User: The target is a BrnT family toxin from Dyadobacter: MIEFEWDQNNIKHVCDDYPERGNTVFGVESVFYDPDFLVTSKRLIRGELRYYAVGVNSLEMVKAVVYTISGTKVRPISCWPANKQTKRYYYENRKN

The starting binder is a nanobody: EVQLVESGGGLVQAGGSLRLSCVASGINIKNLLMAWYRQPPGNERDWVATIFREALVYADSVKGRFTVSRDNAKNTLYLQMNSLEPEDTATYYCWDSYNKIWGQGTLVTVSS

Predicted starting complex, target first:
Amino acid sequence: MIEFEWDQNNIKHVCDDYPERGNTVFGVESVFYDPDFLVTSKRLIRGELRYYAVGVNSLEMVKAVVYTISGTKVRPISCWPANKQTKRYYYENRKN
Amino acid sequence: EVQLVESGGGLVQAGGSLRLSCVASGINIKNLLMAWYRQPPGNERDWVATIFREALVYADSVKGRFTVSRDNAKNTLYLQMNSLEPEDTATYYCWDSYNKIWGQGTLVTVSS
């Protein structure tokens, strides 16, 4: 079972600041269990290496996520509905 | 039964290199978050490195010297250790985050 790092700051940004996205802690975590989860890029931002990825949540919705790794925990930073291009990329590269 | 078996430890001179292996059985480590820890004599077990999918993360004390990798065909996790220092002396453990299972450990001794 993947361990996640959540604190007041990333819960606020991921879940509370964008209520129209409908993110819950459980919903965001479920994206990381997608066996077809694809990392699309990585960027160094303010000394922190962030990973950009796409996967499906427990409701079969395609989500883009940004995350970092803190020790042995996954720290979600952002989560939003994948756009048309990103969905196409996901389905074309999915191994099923 | 899930097992993790480390190997590759030994005695090495400062500045030298070793590659540790962790062979997993009873579980497929592809896509799992796996880690290396180390326990210096008389001290607590310290985190060293993590691999999760394409993400590789290192403790500050080993950055630039150690590299974690995985061979999915052999179901094996590796730790390449370069530019070894006496402070790297420890028993090294691999760790499976999914089952929370440790290997038995492999001793690395770095002499000056």

Where do they meet?

Advisor: The site spans the target's N-terminal M1, I2 and E3, the stretch from F32 to V39, strand residues including Y51, Y67, I69 and V74, and the loop carrying G71 and T72. The nanobody faces it with its three CDR loops and framework residues Y37 and W47. Numbering runs sequentially along each chain, without an antibody scheme. Every structure and outcome here is computed from models of the complex, not measured.

User: Each step is compared with the incumbent, the best design so far. In the binder's CDR3, S97 only grazes target M1. What does S97G do?

Advisor: It is predicted to be advantageous and joins the incumbent. G97 still just grazes M1, while binder Y37 gains a hydrogen bond to target T72. Glycine's flexibility may let the binder settle closer.

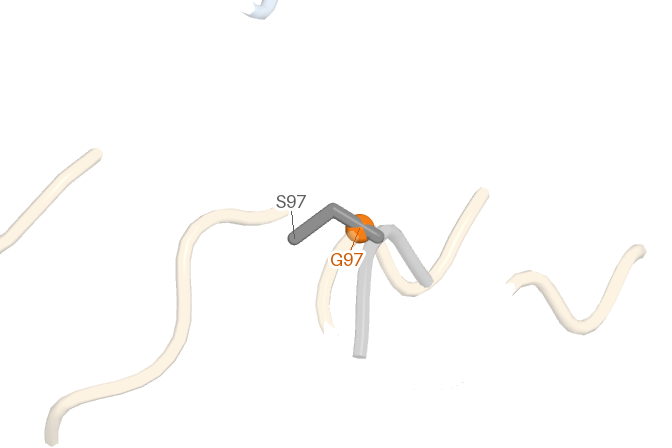
S97G, with the old side chain in gray and the new in orange; target residues, blue in these close-ups, are too distant to appear. Dashes in these pictures mark polar contacts in a single prediction; only those that persist from model to model count as bonds in the text.

User: In CDR2, F52 rests against target I2, F32, I69 and V74, while R53 touches F37 and hydrogen-bonds to the backbone of F32 and D34. What about F52W+R53E?

Advisor: The pair is predicted to be very damaging, leaving no reliable binding mode. Tryptophan may overfill the hydrophobic patch, and glutamate cannot donate arginine's hydrogen bonds. Either could be responsible.

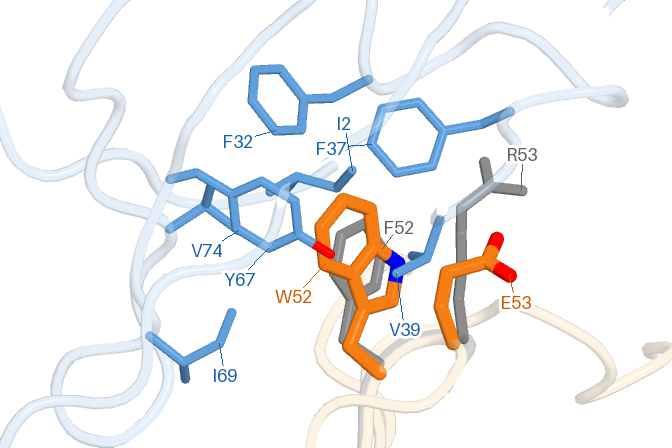
F52W+R53E beside target I2, F32, F37 and I69.

User: Further along CDR2, A55 contacts target Y51, and V57 contacts I69. How does A55E+V57I fare?

Advisor: The modelled interaction gets much weaker, and the binder's placement becomes uncertain. Both swaps add bulk, and one puts a charge beside an aromatic ring, so crowding or the cost of burying that charge could explain it.

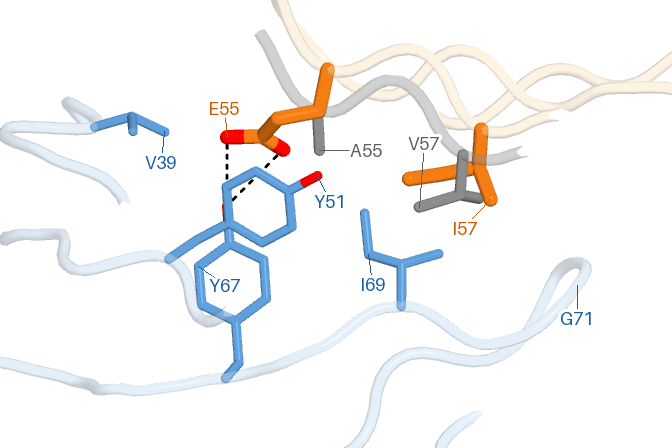
A55E+V57I near target Y51, Y67 and I69.

User: Binder T50 hydrogen-bonds to the target's G71 backbone and, like V57, touches I69. And T50L+V57Y?

Advisor: Together they are predicted to destabilize the complex severely, with no trustworthy pose to inspect. Leucine lacks threonine's hydroxyl, and two larger side chains may compete for room around I69.

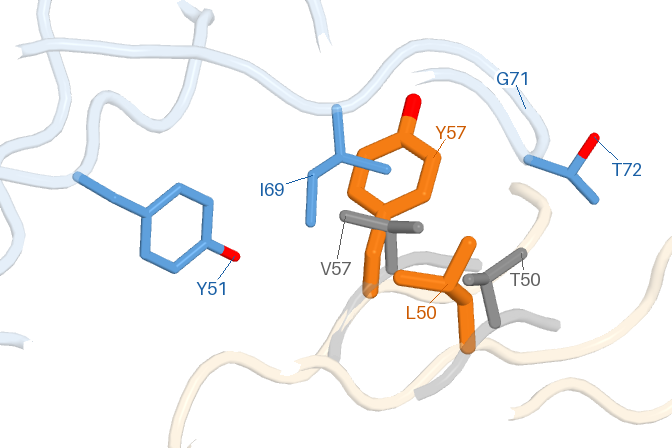
T50L+V57Y near target I69, G71 and T72.

User: T50V+E54K changes that same threonine, plus E54, which lies against target V39. What happens?

Advisor: This is predicted to be very harmful, and no convincing complex forms. Valine is shaped like threonine but cannot bond to G71 through its side chain. That suggests the hydroxyl matters, although the charge reversal at 54 could be the cause instead.

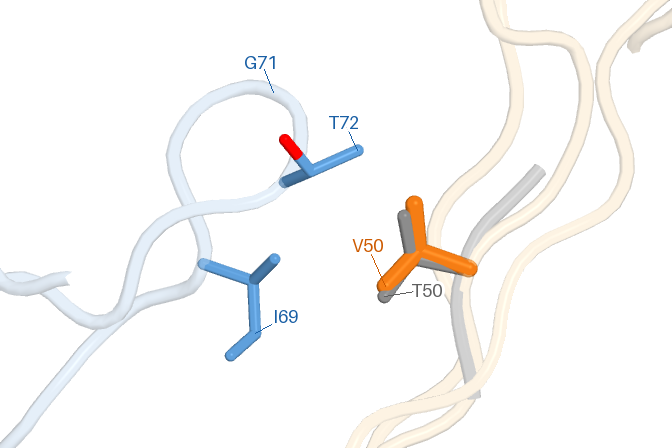
T50V beside target I69, G71 and T72.

User: F52L+R53H returns to the phenylalanine on the target's hydrophobic patch and the arginine beside F37. What is the result?

Advisor: The modelled interaction gets stronger, and both swaps are carried forward. Of the old patch, L52 touches only I69. H53 keeps F37 and the bond to F32, but not the one to D34. Binder N31 now reaches target P35, L33 reaches I2, and L56 makes a backbone hydrogen bond to Y51, while Y37 loses its bond to T72. Smaller side chains may let neighboring residues approach, though neither swap can be credited alone.

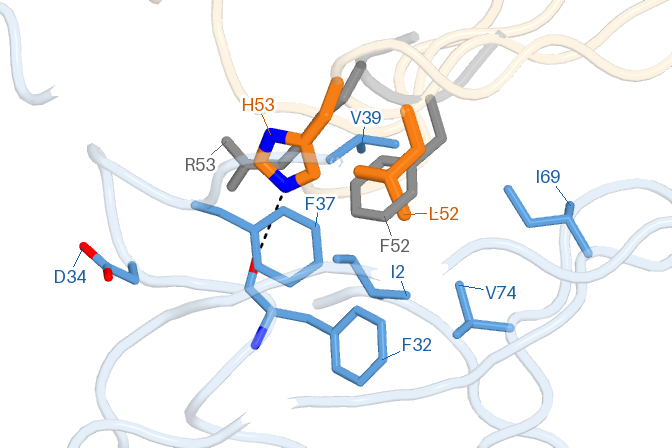
F52L+R53H among target I2, F32, D34, F37 and I69.

User: Next is E54Y+V57I, at the residues touching target V39 and I69. How does it compare?

Advisor: It is predicted to be highly damaging, with no dependable docking. Both poor variants containing V57I hint that even one extra carbon is unwelcome there, but each includes another enlargement, here a tyrosine.

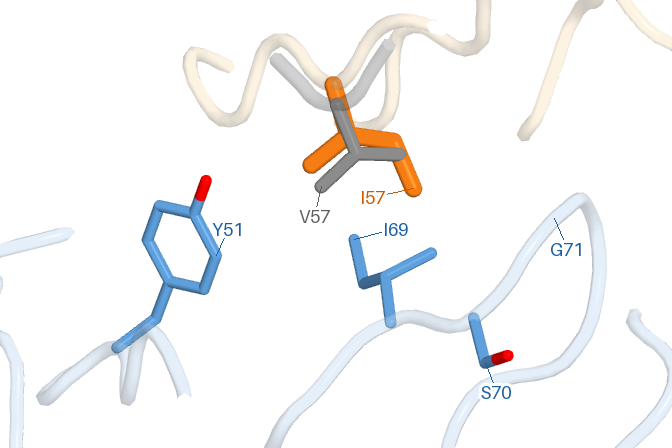
V57I beside target Y51, I69 and G71.

User: What about V57T alone, at that contact with target I69?

Advisor: It is predicted to be harmful. T57 still touches I69, but binder H53 loses its bond to the F32 backbone. Since the shape hardly changes, the likely cost is putting a hydroxyl where a methyl met a hydrophobic neighbor.

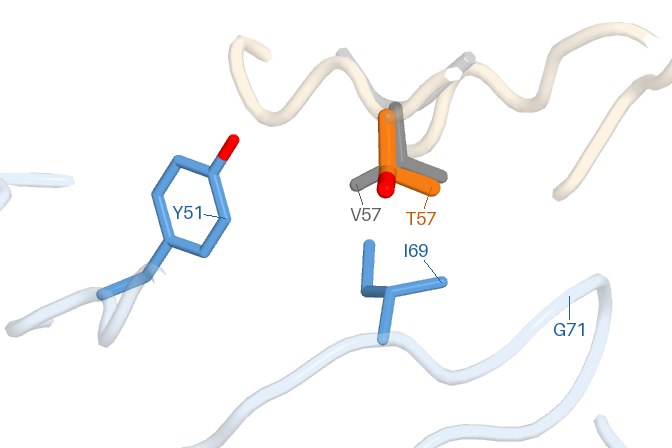
V57T beside target Y51, I69 and G71.

User: In CDR3, G97 brushes target M1 and I2, while K100 hydrogen-bonds to the M1 backbone and touches E3. What does G97L+K100L do?

Advisor: The modelled interaction gets far weaker, and the pose is unresolved. Leucine may not fit where glycine sat, and replacing lysine removes a positive charge beside the acidic E3. The two effects cannot be separated.

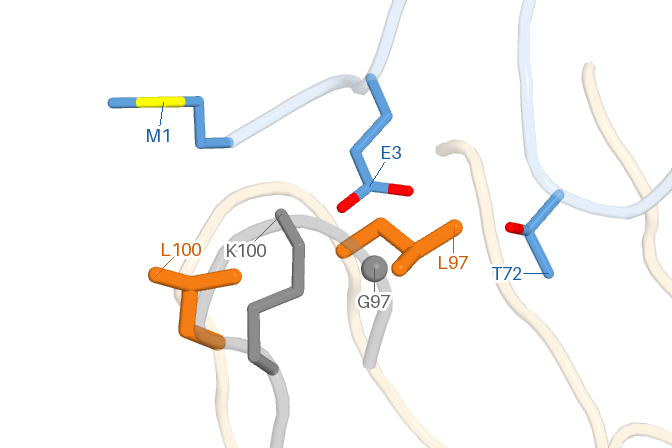
G97L+K100L near target M1, E3 and T72.

User: L33 in CDR1 contacts target I2 and T72. Binder Y98 touches M1 and Y33, and shares a backbone-to-backbone hydrogen bond with M1. What about L33A+Y98R?

Advisor: The combination is predicted to destabilize the complex greatly, leaving no credible arrangement. Alanine probably opens a gap between I2 and T72, while arginine brings a positive charge near the target's amino terminus.

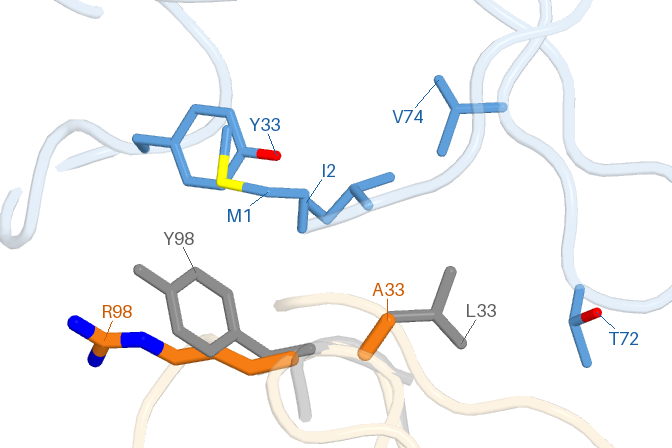
L33A+Y98R laid onto the incumbent's pose, near target M1, I2, Y33 and T72.

User: Binder N31 rests on target P35 and hydrogen-bonds to its backbone, and E54 still meets V39. How does N31D+E54D fare?

Advisor: It is predicted to be tolerated, with no clear gain, so the incumbent stays. D31 loses the bond and hardly reaches P35, D54 keeps V39, and binder A55 picks up target Y67. Small losses and gains may cancel.

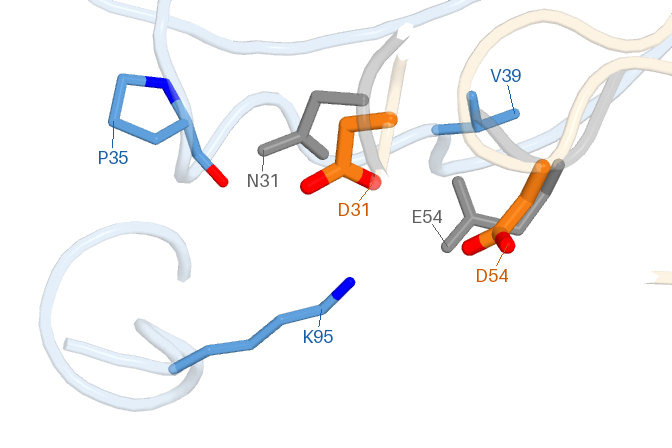
N31D+E54D near target P35, V39 and K95.

User: And L33F alone, at the leucine between target I2 and T72?

Advisor: That is predicted to be severely damaging, and the binder finds no well-defined position. Phenylalanine is also hydrophobic, so the trouble is probably a larger, rigid ring in a space that suits leucine.

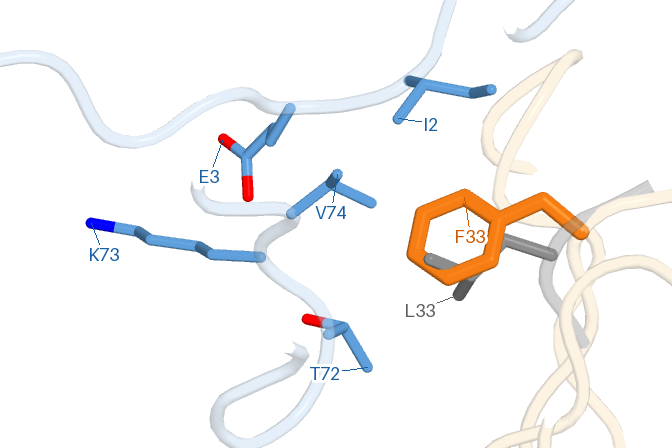
L33F among target I2, E3, T72 and V74.

User: V57H+Y98R alters the valine on target I69 and the tyrosine on M1 and Y33. What follows?

Advisor: The modelled interaction gets much weaker. H57 touches I69 and adds a hydrogen bond to its backbone, but R98 loses the bond to M1 and only skims it. Binder N31, L33 and L52 also lose their packing against P35, I2 and I69, respectively. One new bond apparently cannot offset loosening across the interface.

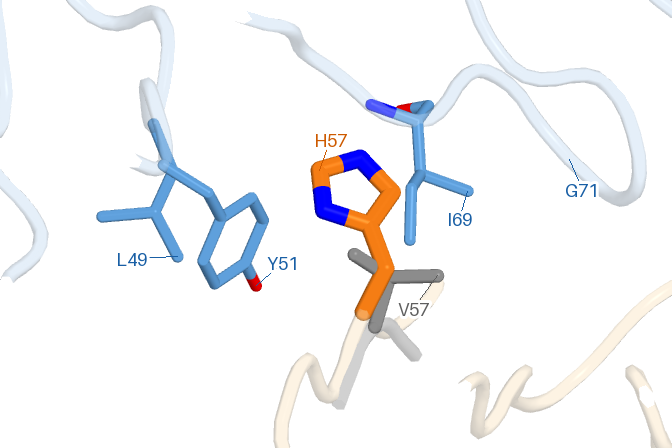
V57H beside target L49, Y51, I69 and G71.

User: What does N31P do to the asparagine bonded to target P35?

Advisor: It is predicted to destabilize the complex. P31 makes only glancing contact with F32 and P35, and the bond is gone. The aspartate variant lost it too at no net cost, so proline's constraint on the loop may be the bigger problem.

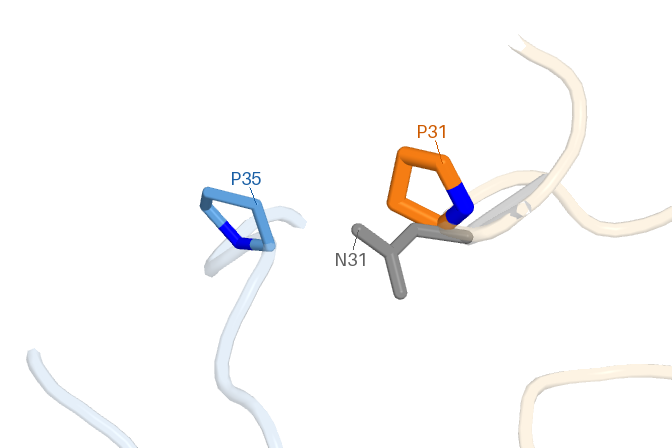
N31P beside target P35.

User: Binder L56 hydrogen-bonds through its backbone to target Y51, and G97 sits lightly against M1 and I2. What about L56V+G97L?

Advisor: They are predicted to be very harmful, with no reliable pose. G97L is again part of a poor variant, which fits a need for a small residue there, though valine's branching could also disturb the backbone at 56.

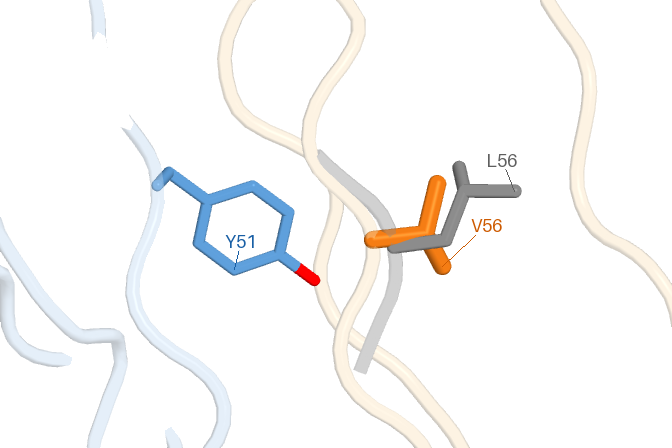
L56V beside target Y51.

User: L56E+Y98N changes that same leucine, along with the tyrosine against target M1 and Y33. How does it fare?

Advisor: It is predicted to stabilize the complex, and both swaps enter the incumbent. E56 and N98 keep the backbone bonds to Y51 and M1, and N98 now packs against I2. Binder Y37 regains its bond to T72, while H53 loses its bond to F32. The smaller asparagine may fit the target's N-terminus better, and glutamate may suit an exposed position, but their contributions are not isolated.

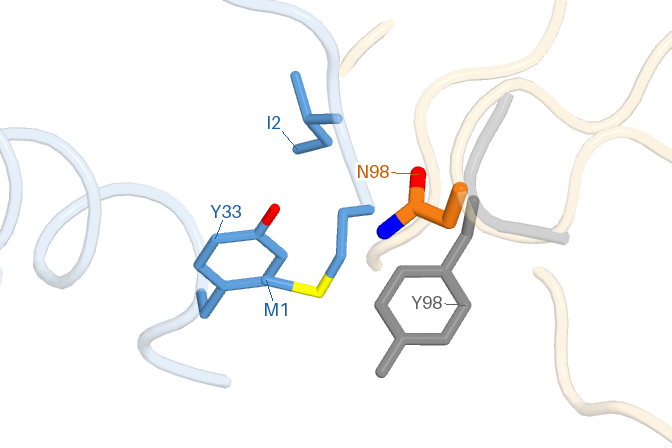
Y98N beside target M1, I2 and Y33.

User: Now E56 bonds to target Y51, and N98 bonds to M1 and touches I2. What does E56R+N98E do?

Advisor: The modelled interaction gets far weaker. Yet both backbone bonds survive, E98 touches M1 and I2, and binder H53 regains its F32 bond, with only T50 losing contact with I69. These contacts don't explain so large a drop. Charge may, as E98 is near the target's acidic E3.

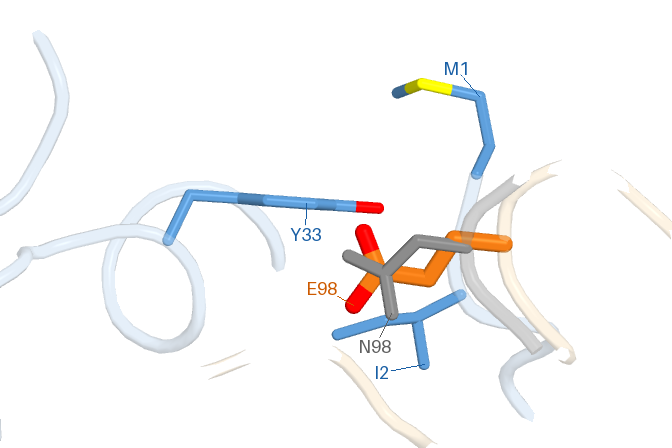
N98E beside target M1, I2 and Y33.

User: Binder H53 lies against target F37, and A55 against Y51. What about H53N+A55S?

Advisor: The pair is predicted to be harmless but no real improvement, so it is not kept. N53 retains F37, while S55 retains Y51 and both touches and hydrogen-bonds to Y67. Compact polar residues seem to fit here, though the new bond may only repay the cost of shedding water.

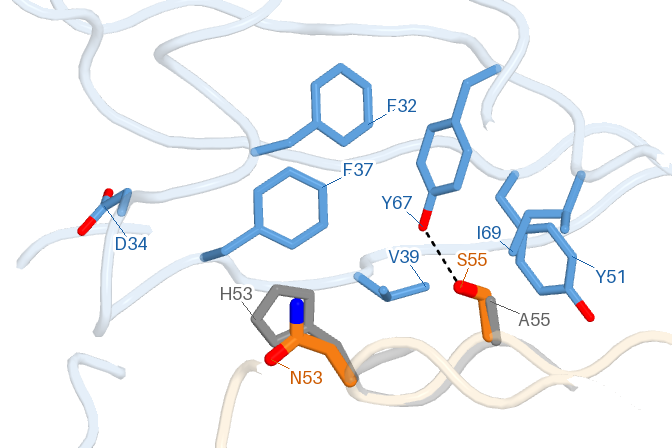
H53N+A55S near target F37, Y51 and Y67.

User: And L33T, at the leucine contacting target I2 and T72?

Advisor: It is predicted to be strongly damaging. T33 scarcely reaches either residue. Binder Y37 loses its bond to T72, N98 loses I2, and K100 trades its M1 bond for a salt bridge with E3. L52 gains I2 and H53 regains its F32 bond, apparently without compensating. With the alanine and phenylalanine variants, this suggests that position 33 needs leucine's size and shape.

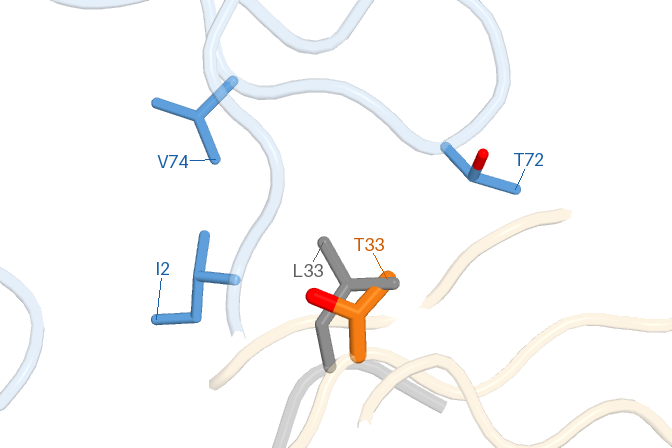
L33T beside target I2, T72 and V74.

User: Which design comes out best overall?

Advisor: The one carrying F52L+R53H+L56E+S97G+Y98N. Its modelled interaction is much stronger than the starting design's, and its interface is predicted with confidence.

Its sequence is: EVQLVESGGGLVQAGGSLRLSCVASGINIKNLLMAWYRQPPGNERDWVATILHEAEVYADSVKGRFTVSRDNAKNTLYLQMNSLEPEDTATYYCWDGNNKIWGQGTLVTVSS

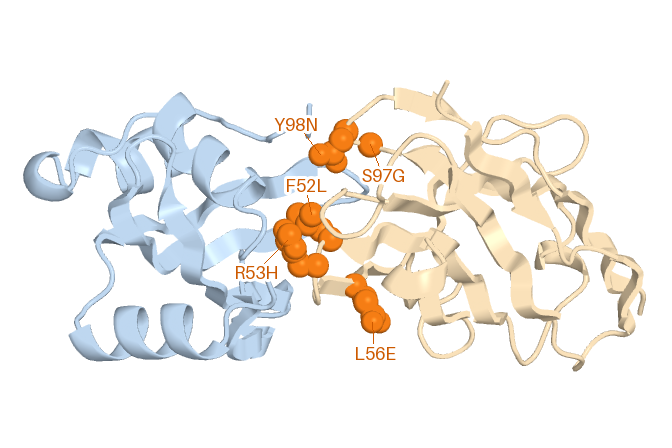
The final complex, with the target pale blue, the binder pale orange and the side chains that differ from the start as orange spheres.

User: So what does this target want from a binder?

Advisor: The predictions favor snug, moderately sized side chains. The clearest cases are binder L33, spanning target I2 and T72, and the small hydrophobic V57 on I69. Around the target's G71 and T72, the favored design keeps the hydroxyl of T50 and the aromatic Y37, W47 and W95.

At the target's N-terminus, the predictions favor glycine at binder 97, a compact, neutral asparagine at 98 with its backbone bonded to M1, and lysine at 100 beside E3. In CDR2, they favor leucine at 52 together with histidine or asparagine at 53 against F37, an acidic residue at 54, alanine or serine at 55, and glutamate at 56 with its backbone bonded to Y51. Much of this evidence comes from paired swaps, so individual preferences are tentative.

They argue against resizing 33, polarity at 57 and proline at 31, and less certainly against bulk at 52, 55, 57 or 97, losing the hydroxyl at 50, and charge at 98. An extra hydrogen bond is not predicted to help when the surrounding packing loosens.